Interviewer: This site on alkylmercury lyase mixes hydrophobic side chains with charged groups and exposed backbone. How can a nanobody cover the greasy parts without burying polar groups that then lack a partner?

The target is: MAEQRGPRVELLWFQDCPNHQAARAMLGDLLSELAPGTTVEDVDASDPAVAEQNRFPGSPTIRIDGRDVDPSFRDPGDYTPRCRLYYTAEGLRGVPERAWVVSALRASLERRGHAVR

The starting nanobody is: EVQLLESGGGEVQPGGSLRLSCAASGFTFSSSWMSWYRQAPGKQREWVSTIDNFGYSYYAESVKGRFTISRDNAKNTLYLQMSSLRAEDTAVYYCAKHKDDLGEFIDKPSAVKYWGQGTLVTVKP

Here is the predicted structure of the unmutated complex.
Amino acid sequence: MAEQRGPRVELLWFQDCPNHQAARAMLGDLLSELAPGTTVEDVDASDPAVAEQNRFPGSPTIRIDGRDVDPSFRDPGDYTPRCRLYYTAEGLRGVPERAWVVSALRASLERRGHAVR
Amino acid sequence: EVQLLESGGGEVQPGGSLRLSCAASGFTFSSSWMSWYRQAPGKQREWVSTIDNFGYSYYAESVKGRFTISRDNAKNTLYLQMSSLRAEDTAVYYCAKHKDDLGEFIDKPSAVKYWGQGTLVTVKP
Repeated sequence: MAEQRGPRVELLWFQDCPNHQAARAMLGDLLSELAPGTTVEDVDASDPAVAEQNRFPGSPTIRIDGRDVDPSFRDPGDYTPRCRLYYTAEGLRGVPERAWVVSALRASLERRGHAVR
Repeated sequence: EVQLLESGGGEVQPGGSLRLSCAASGFTFSSSWMSWYRQAPGKQREWVSTIDNFGYSYYAESVKGRFTISRDNAKNTLYLQMSSLRAEDTAVYYCAKHKDDLGEFIDKPSAVKYWGQGTLVTVKP
């Protein structure tokens, strides 16, 4: 049988936007708790060609299994490297909600047949 | 010493327009995130708009489509163009320089490191 894999986790970032460091720290904490051994694929979208290829909606972007963690995400159609702010229930933030990442990770683990803690 | 000096407030009729300016000094303006806040009598200070150091702008829902934030990095000046003004826009408007840590909520007073003294905008009933 094909080996079950952990979640595919991507962090897309732009070098002139400071918020990806906080997103990386949050991802590190969550992965160590919920999906030990899962690595983060870093995508440096500072190059406009990479940004275009990845349909980059701004820095930081977190994708789990190819899907943006923001439930209200809509493709912006313009992938010019830039900072991204998130409209959350509690306010305007420079990183995705921790709860969105948790939900996406748990859904990924459930699809892959892992125990969800 | 950091200074944020607002100007351009005044009285205006409903549907009118005003342009607020904020002259900034004492910090590297071009690398700073800048905001406008406002405080109506008896209310908490509320976020109006933010412009980041790349020139991208964000707006409170109540002003979206009517207000435009902009910056001139050569003049160290922040602007707020207000149009289609309503009585509920009456407030003291504050220029604000954000803290360097951008991981917190951007649209809360706790995100602000330095405040201007404010300029009064009165929209007549």

Designer: The structures and outcomes here all come from prediction, with no binding measurements behind them. Numbering runs sequentially along each chain and follows no antibody scheme. Each mutant is made from the best design so far and compared with it.

Interviewer: What does W33->N/I106->V do?

Designer: It scores below the start. Binder W33, in CDR1, rests on target C83 and L85, while I106, in CDR3, touches target L85 and pairs backbones with L92. The mutant has no reliable pose, perhaps because both substitutions shrink the cover over target L85.

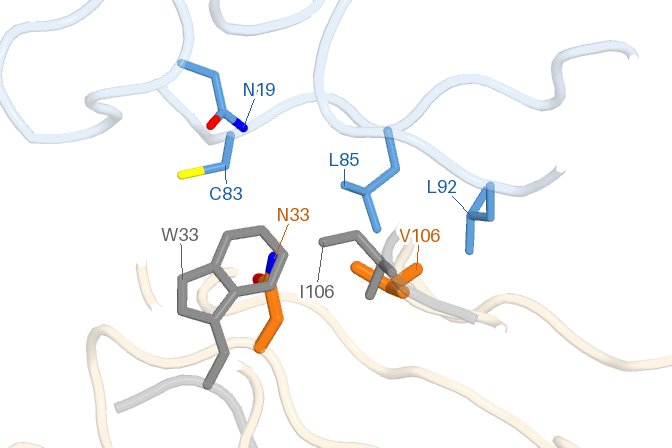
W33->N/I106->V near target C83, L85 and L92, with old side chains gray, new ones orange and target residues blue. Dashes in these pictures mark polar contacts in a single prediction; only those that persist from model to model count as bonds in the text.

Interviewer: And Y58->V/D107->Y?

Designer: Predicted affinity is far lower. Binder Y58, in CDR2, lies against target L85 and L92, and binder D107 hydrogen-bonds to that L92's backbone. Either loss could matter, but the mutant cannot be placed confidently.

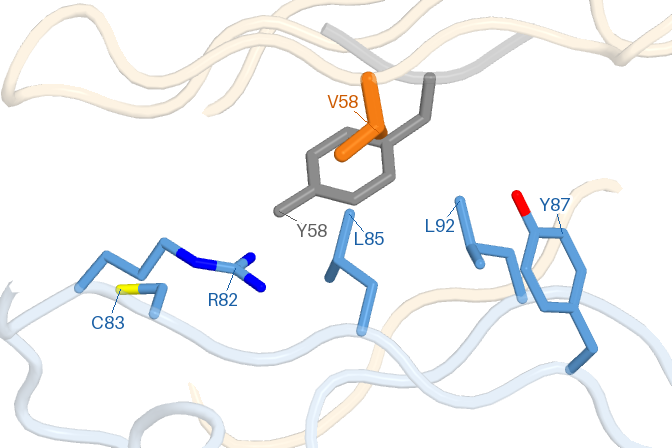
Y58->V beside target L85, Y87 and L92.

Interviewer: What about F54->Y/Y58->E/F105->Y/D107->V?

Designer: The calculation strongly disfavors it. Binder Y58 and D107 change again, along with the rings facing target F14 and C83, and E90, G91 and R93. Without a dependable pose, I cannot divide the blame.

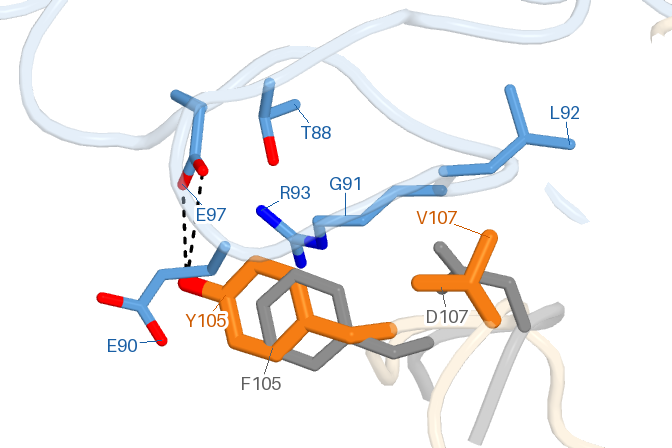
F105->Y/D107->V near target E90 through R93.

Interviewer: How does Y59->M/G103->R fare?

Designer: It scores about the same, so the start stays. Binder position 59 only grazes target Y87 either way, and the new arginine merely brushes target N19 and R93.

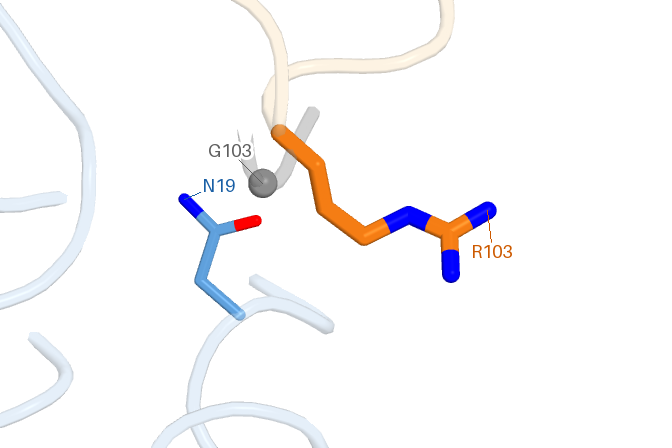
G103->R beside target N19.

Interviewer: And F54->V/Y56->D, in CDR2?

Designer: It is a better predicted binder and becomes the best design so far. Binder D56 forms a salt bridge with target R82, where tyrosine simply packed. Binder V54 keeps target F14 but loses C83, and binder Y58 leaves target L92. The charge pairing may outweigh those losses, though neither substitution is isolated.

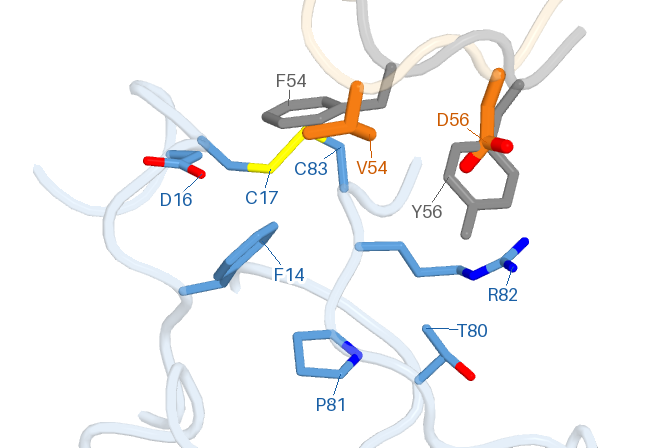
F54->V/Y56->D near target F14, R82 and C83.

Interviewer: From there, D56->Y/K99->N/E104->F/F105->Y?

Designer: It scores far below, with no trustworthy pose. It removes the salt bridges from binder D56 and E104 to target R82 and R93, a plausible cost. Binder K99 has no steady contact to lose.

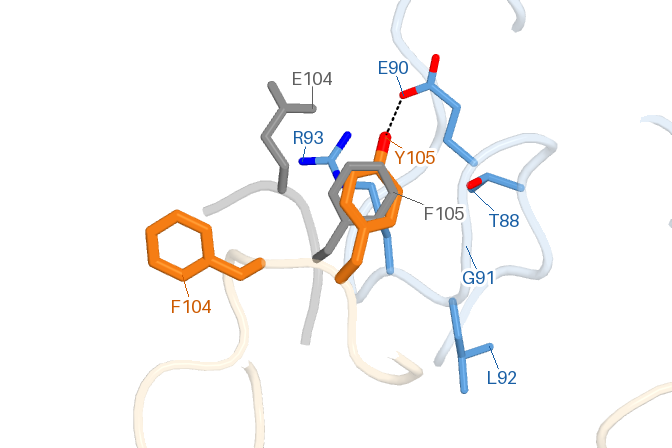
E104->F/F105->Y near target E90 through R93.

Interviewer: What happens with V54->L/G103->V?

Designer: Predicted affinity is higher, and both substitutions carry forward. The longer leucine reaches target R82 and C83 as well as F14, while the new valine skims target N19 and R93. Binder W33 gains target P18, although binder D56 loses its salt bridge. Fuller hydrophobic packing may explain the gain.

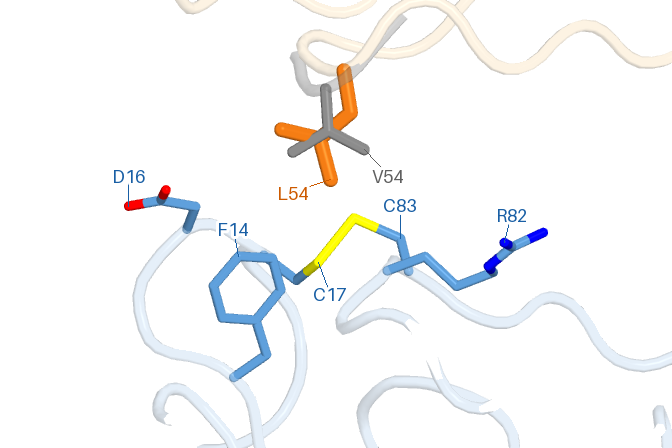
V54->L among target F14, R82 and C83.

Interviewer: And F105->W/D107->I?

Designer: It is a much poorer predicted binder. The pose shifts, and tryptophan keeps only target R93, losing E90 and G91. Isoleucine still touches target L92, but its side chain cannot hydrogen-bond to the backbone. CDR2 gains some contacts but loses target F14 and D16.

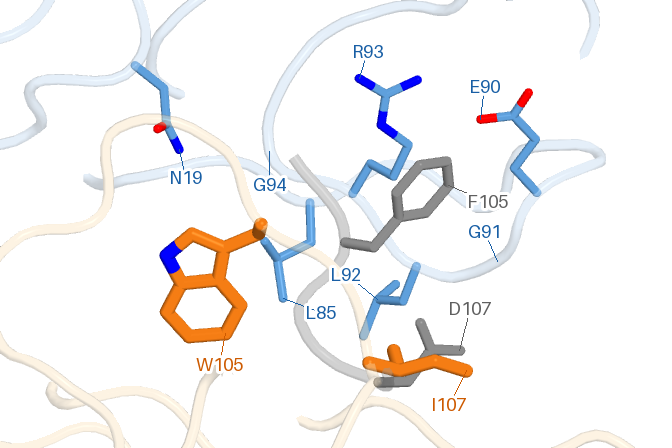
F105->W/D107->I near target G91, L92 and R93.

Interviewer: What of L54->I/D107->L?

Designer: It is heavily disfavored by the calculation, with no reliable placement. Leucine resembles aspartate in shape but cannot accept a hydrogen bond from target L92. That is my suspicion, though isoleucine's branching might also fit poorly against target F14.

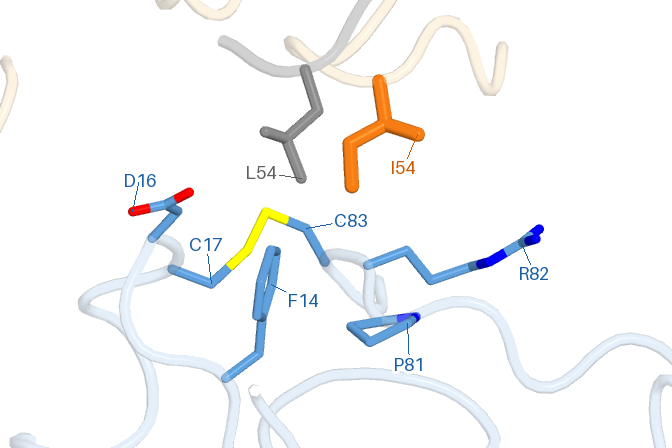
L54->I beside target F14, R82 and C83.

Interviewer: And E104->D/F105->Y?

Designer: Predicted affinity is essentially unchanged, so neither is kept. Tyrosine preserves the ring's contacts and adds a hydrogen bond to target E97, while aspartate only grazes target L92. The contacts don't explain why the added bond brings no gain.

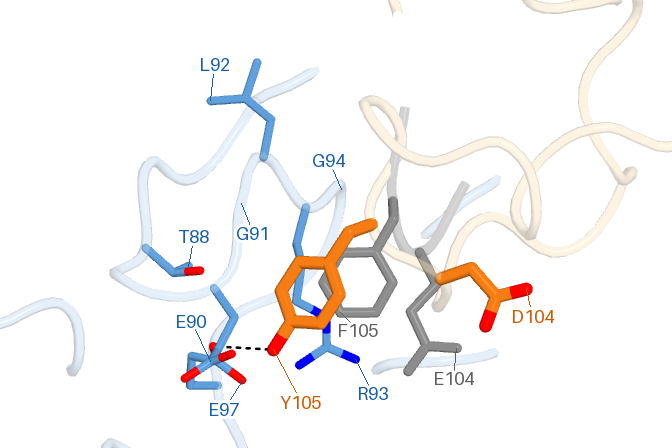
E104->D/F105->Y near target L92, R93 and E97.

Interviewer: How about D56->Y/E104->P/F105->Y/A111->G?

Designer: It scores above the best design so far and replaces it. Binder Y56 again lies against target R82, to which binder Y58 now hydrogen-bonds. Binder Y105 bonds to target E97 and also touches L92, while binder W33 loses target P18. Proline makes little contact but may stiffen CDR3, and glycine has no steady partner. The credit belongs to the set.

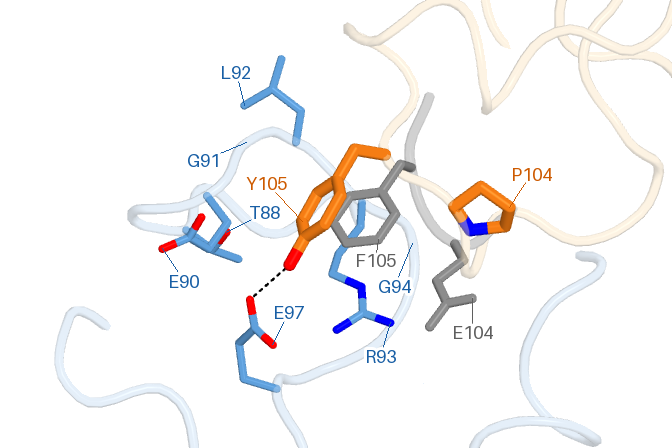
E104->P/F105->Y near target L92, R93 and E97.

Interviewer: What does N53->V/Y105->E do?

Designer: Predicted affinity is much lower, and the pose is uncertain. Valine cannot reproduce asparagine's hydrogen bond to the backbone of target D16. Glutamate replaces a ring with negative charge near target E90 and E97, which probably repel it.

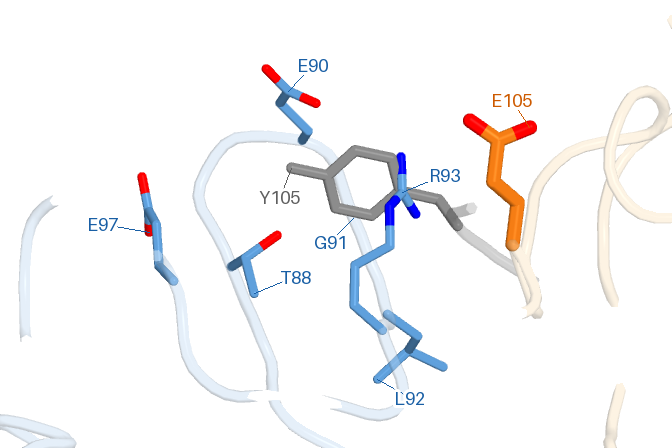
Y105->E near target E90, R93 and E97.

Interviewer: And Y58->K/L102->H/P104->W/Y105->E?

Designer: It scores far below, without a credible pose. Besides repeating that glutamate, it puts lysine near the positive target R82 and alters binder L102, whose backbone bonds to target N19 and G94. Any of these could hurt, as could losing the proline.

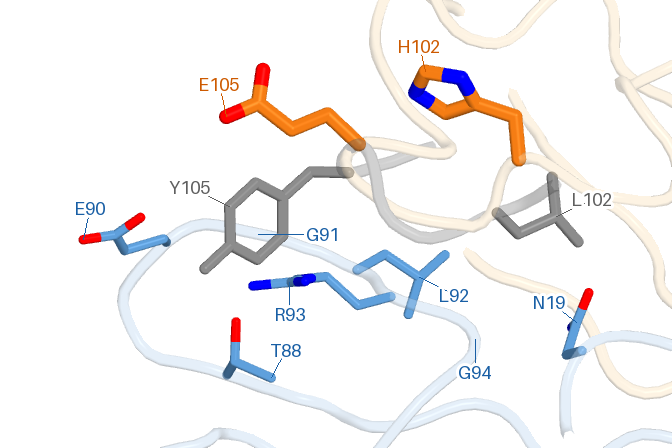
L102->H/Y105->E near target N19, E90 and G94.

Interviewer: What about W33->Y/Y56->F/Y58->T/D107->E?

Designer: The calculation strongly disfavors it and finds no convincing pose. Smaller residues at binder 33 and 58 may uncover target L85. Glutamate keeps the charge at 107 but may be too long for the bond to target L92.

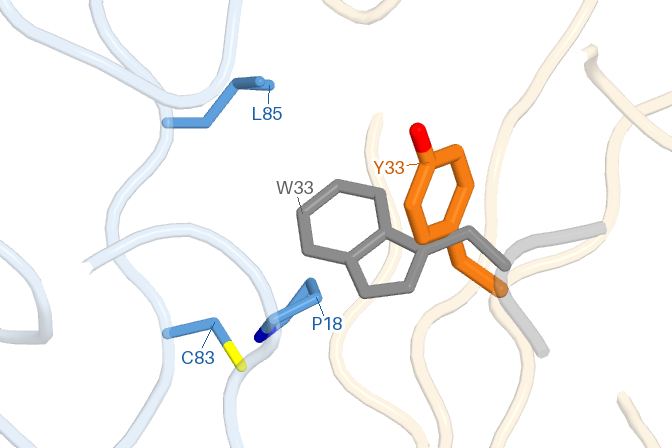
W33->Y near target P18, C83 and L85, with the mutant laid onto the earlier design's pose.

Interviewer: And Y56->D/Y58->T/D100->I/Y105->H?

Designer: It is a far poorer predicted binder, with no settled pose. It strips tyrosines from target R82, L85 and the stretch from E90 to R93, whereas binder D100 only skims target P18. Aspartate at 56 appears in an earlier favored mutant, so the other substitutions or the combination seem likelier causes.

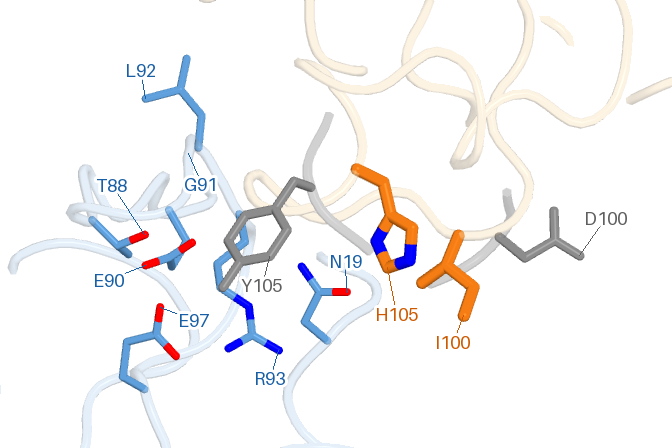
D100->I/Y105->H near target N19, R93 and E97, with the mutant laid onto the earlier design's pose.

Interviewer: How does N53->F/V103->G fare?

Designer: It scores below the best design so far. Phenylalanine lies against target D16, C17 and C83 but gives up the bond to D16's backbone. Glycine loses valine's contact with target V95 and its backbone bond to target R93. Binder L54, Y58 and L102 lose contacts too, suggesting that the disturbance spreads.

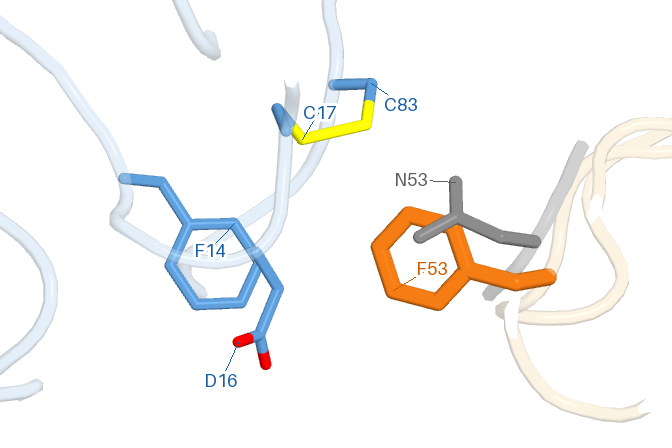
N53->F beside target D16, C17 and C83.

Interviewer: Which design is best overall?

Designer: The one carrying F54->L/G103->V/E104->P/F105->Y/A111->G, with Y56 restored. Its predicted affinity is far higher than the start's, and its interface is confidently modelled.

Its sequence is: EVQLLESGGGEVQPGGSLRLSCAASGFTFSSSWMSWYRQAPGKQREWVSTIDNLGYSYYAESVKGRFTISRDNAKNTLYLQMSSLRAEDTAVYYCAKHKDDLVPYIDKPSGVKYWGQGTLVTVKP

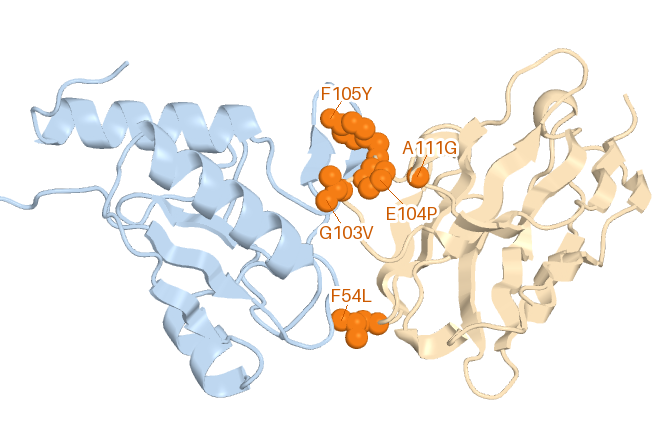
The whole final complex, with the target pale blue, the binder pale orange and side chains that differ from the start as orange spheres.

Interviewer: So what does this target want from a binder?

Designer: The predictions favor a CDR3 that hydrogen-bonds along target E90 to G94, through binder L102, V103, I106, D107 and K108, with phenylalanine or tyrosine at 105. They favor aromatic cover from binder W33, Y58 and framework W47 over target C83, L85 and L92. In CDR2, they favor leucine at 54 against target F14, asparagine at 53 for the backbone of target D16, and tyrosine or, in some settings, aspartate at 56 beside target R82.

They argue against negative charge at binder 105 and against trading hydrogen bonds to the target's backbone for hydrophobic bulk. Every mutant replacing binder Y58 or D107 is strongly disfavored, so both look worth keeping, although neither is ever changed alone.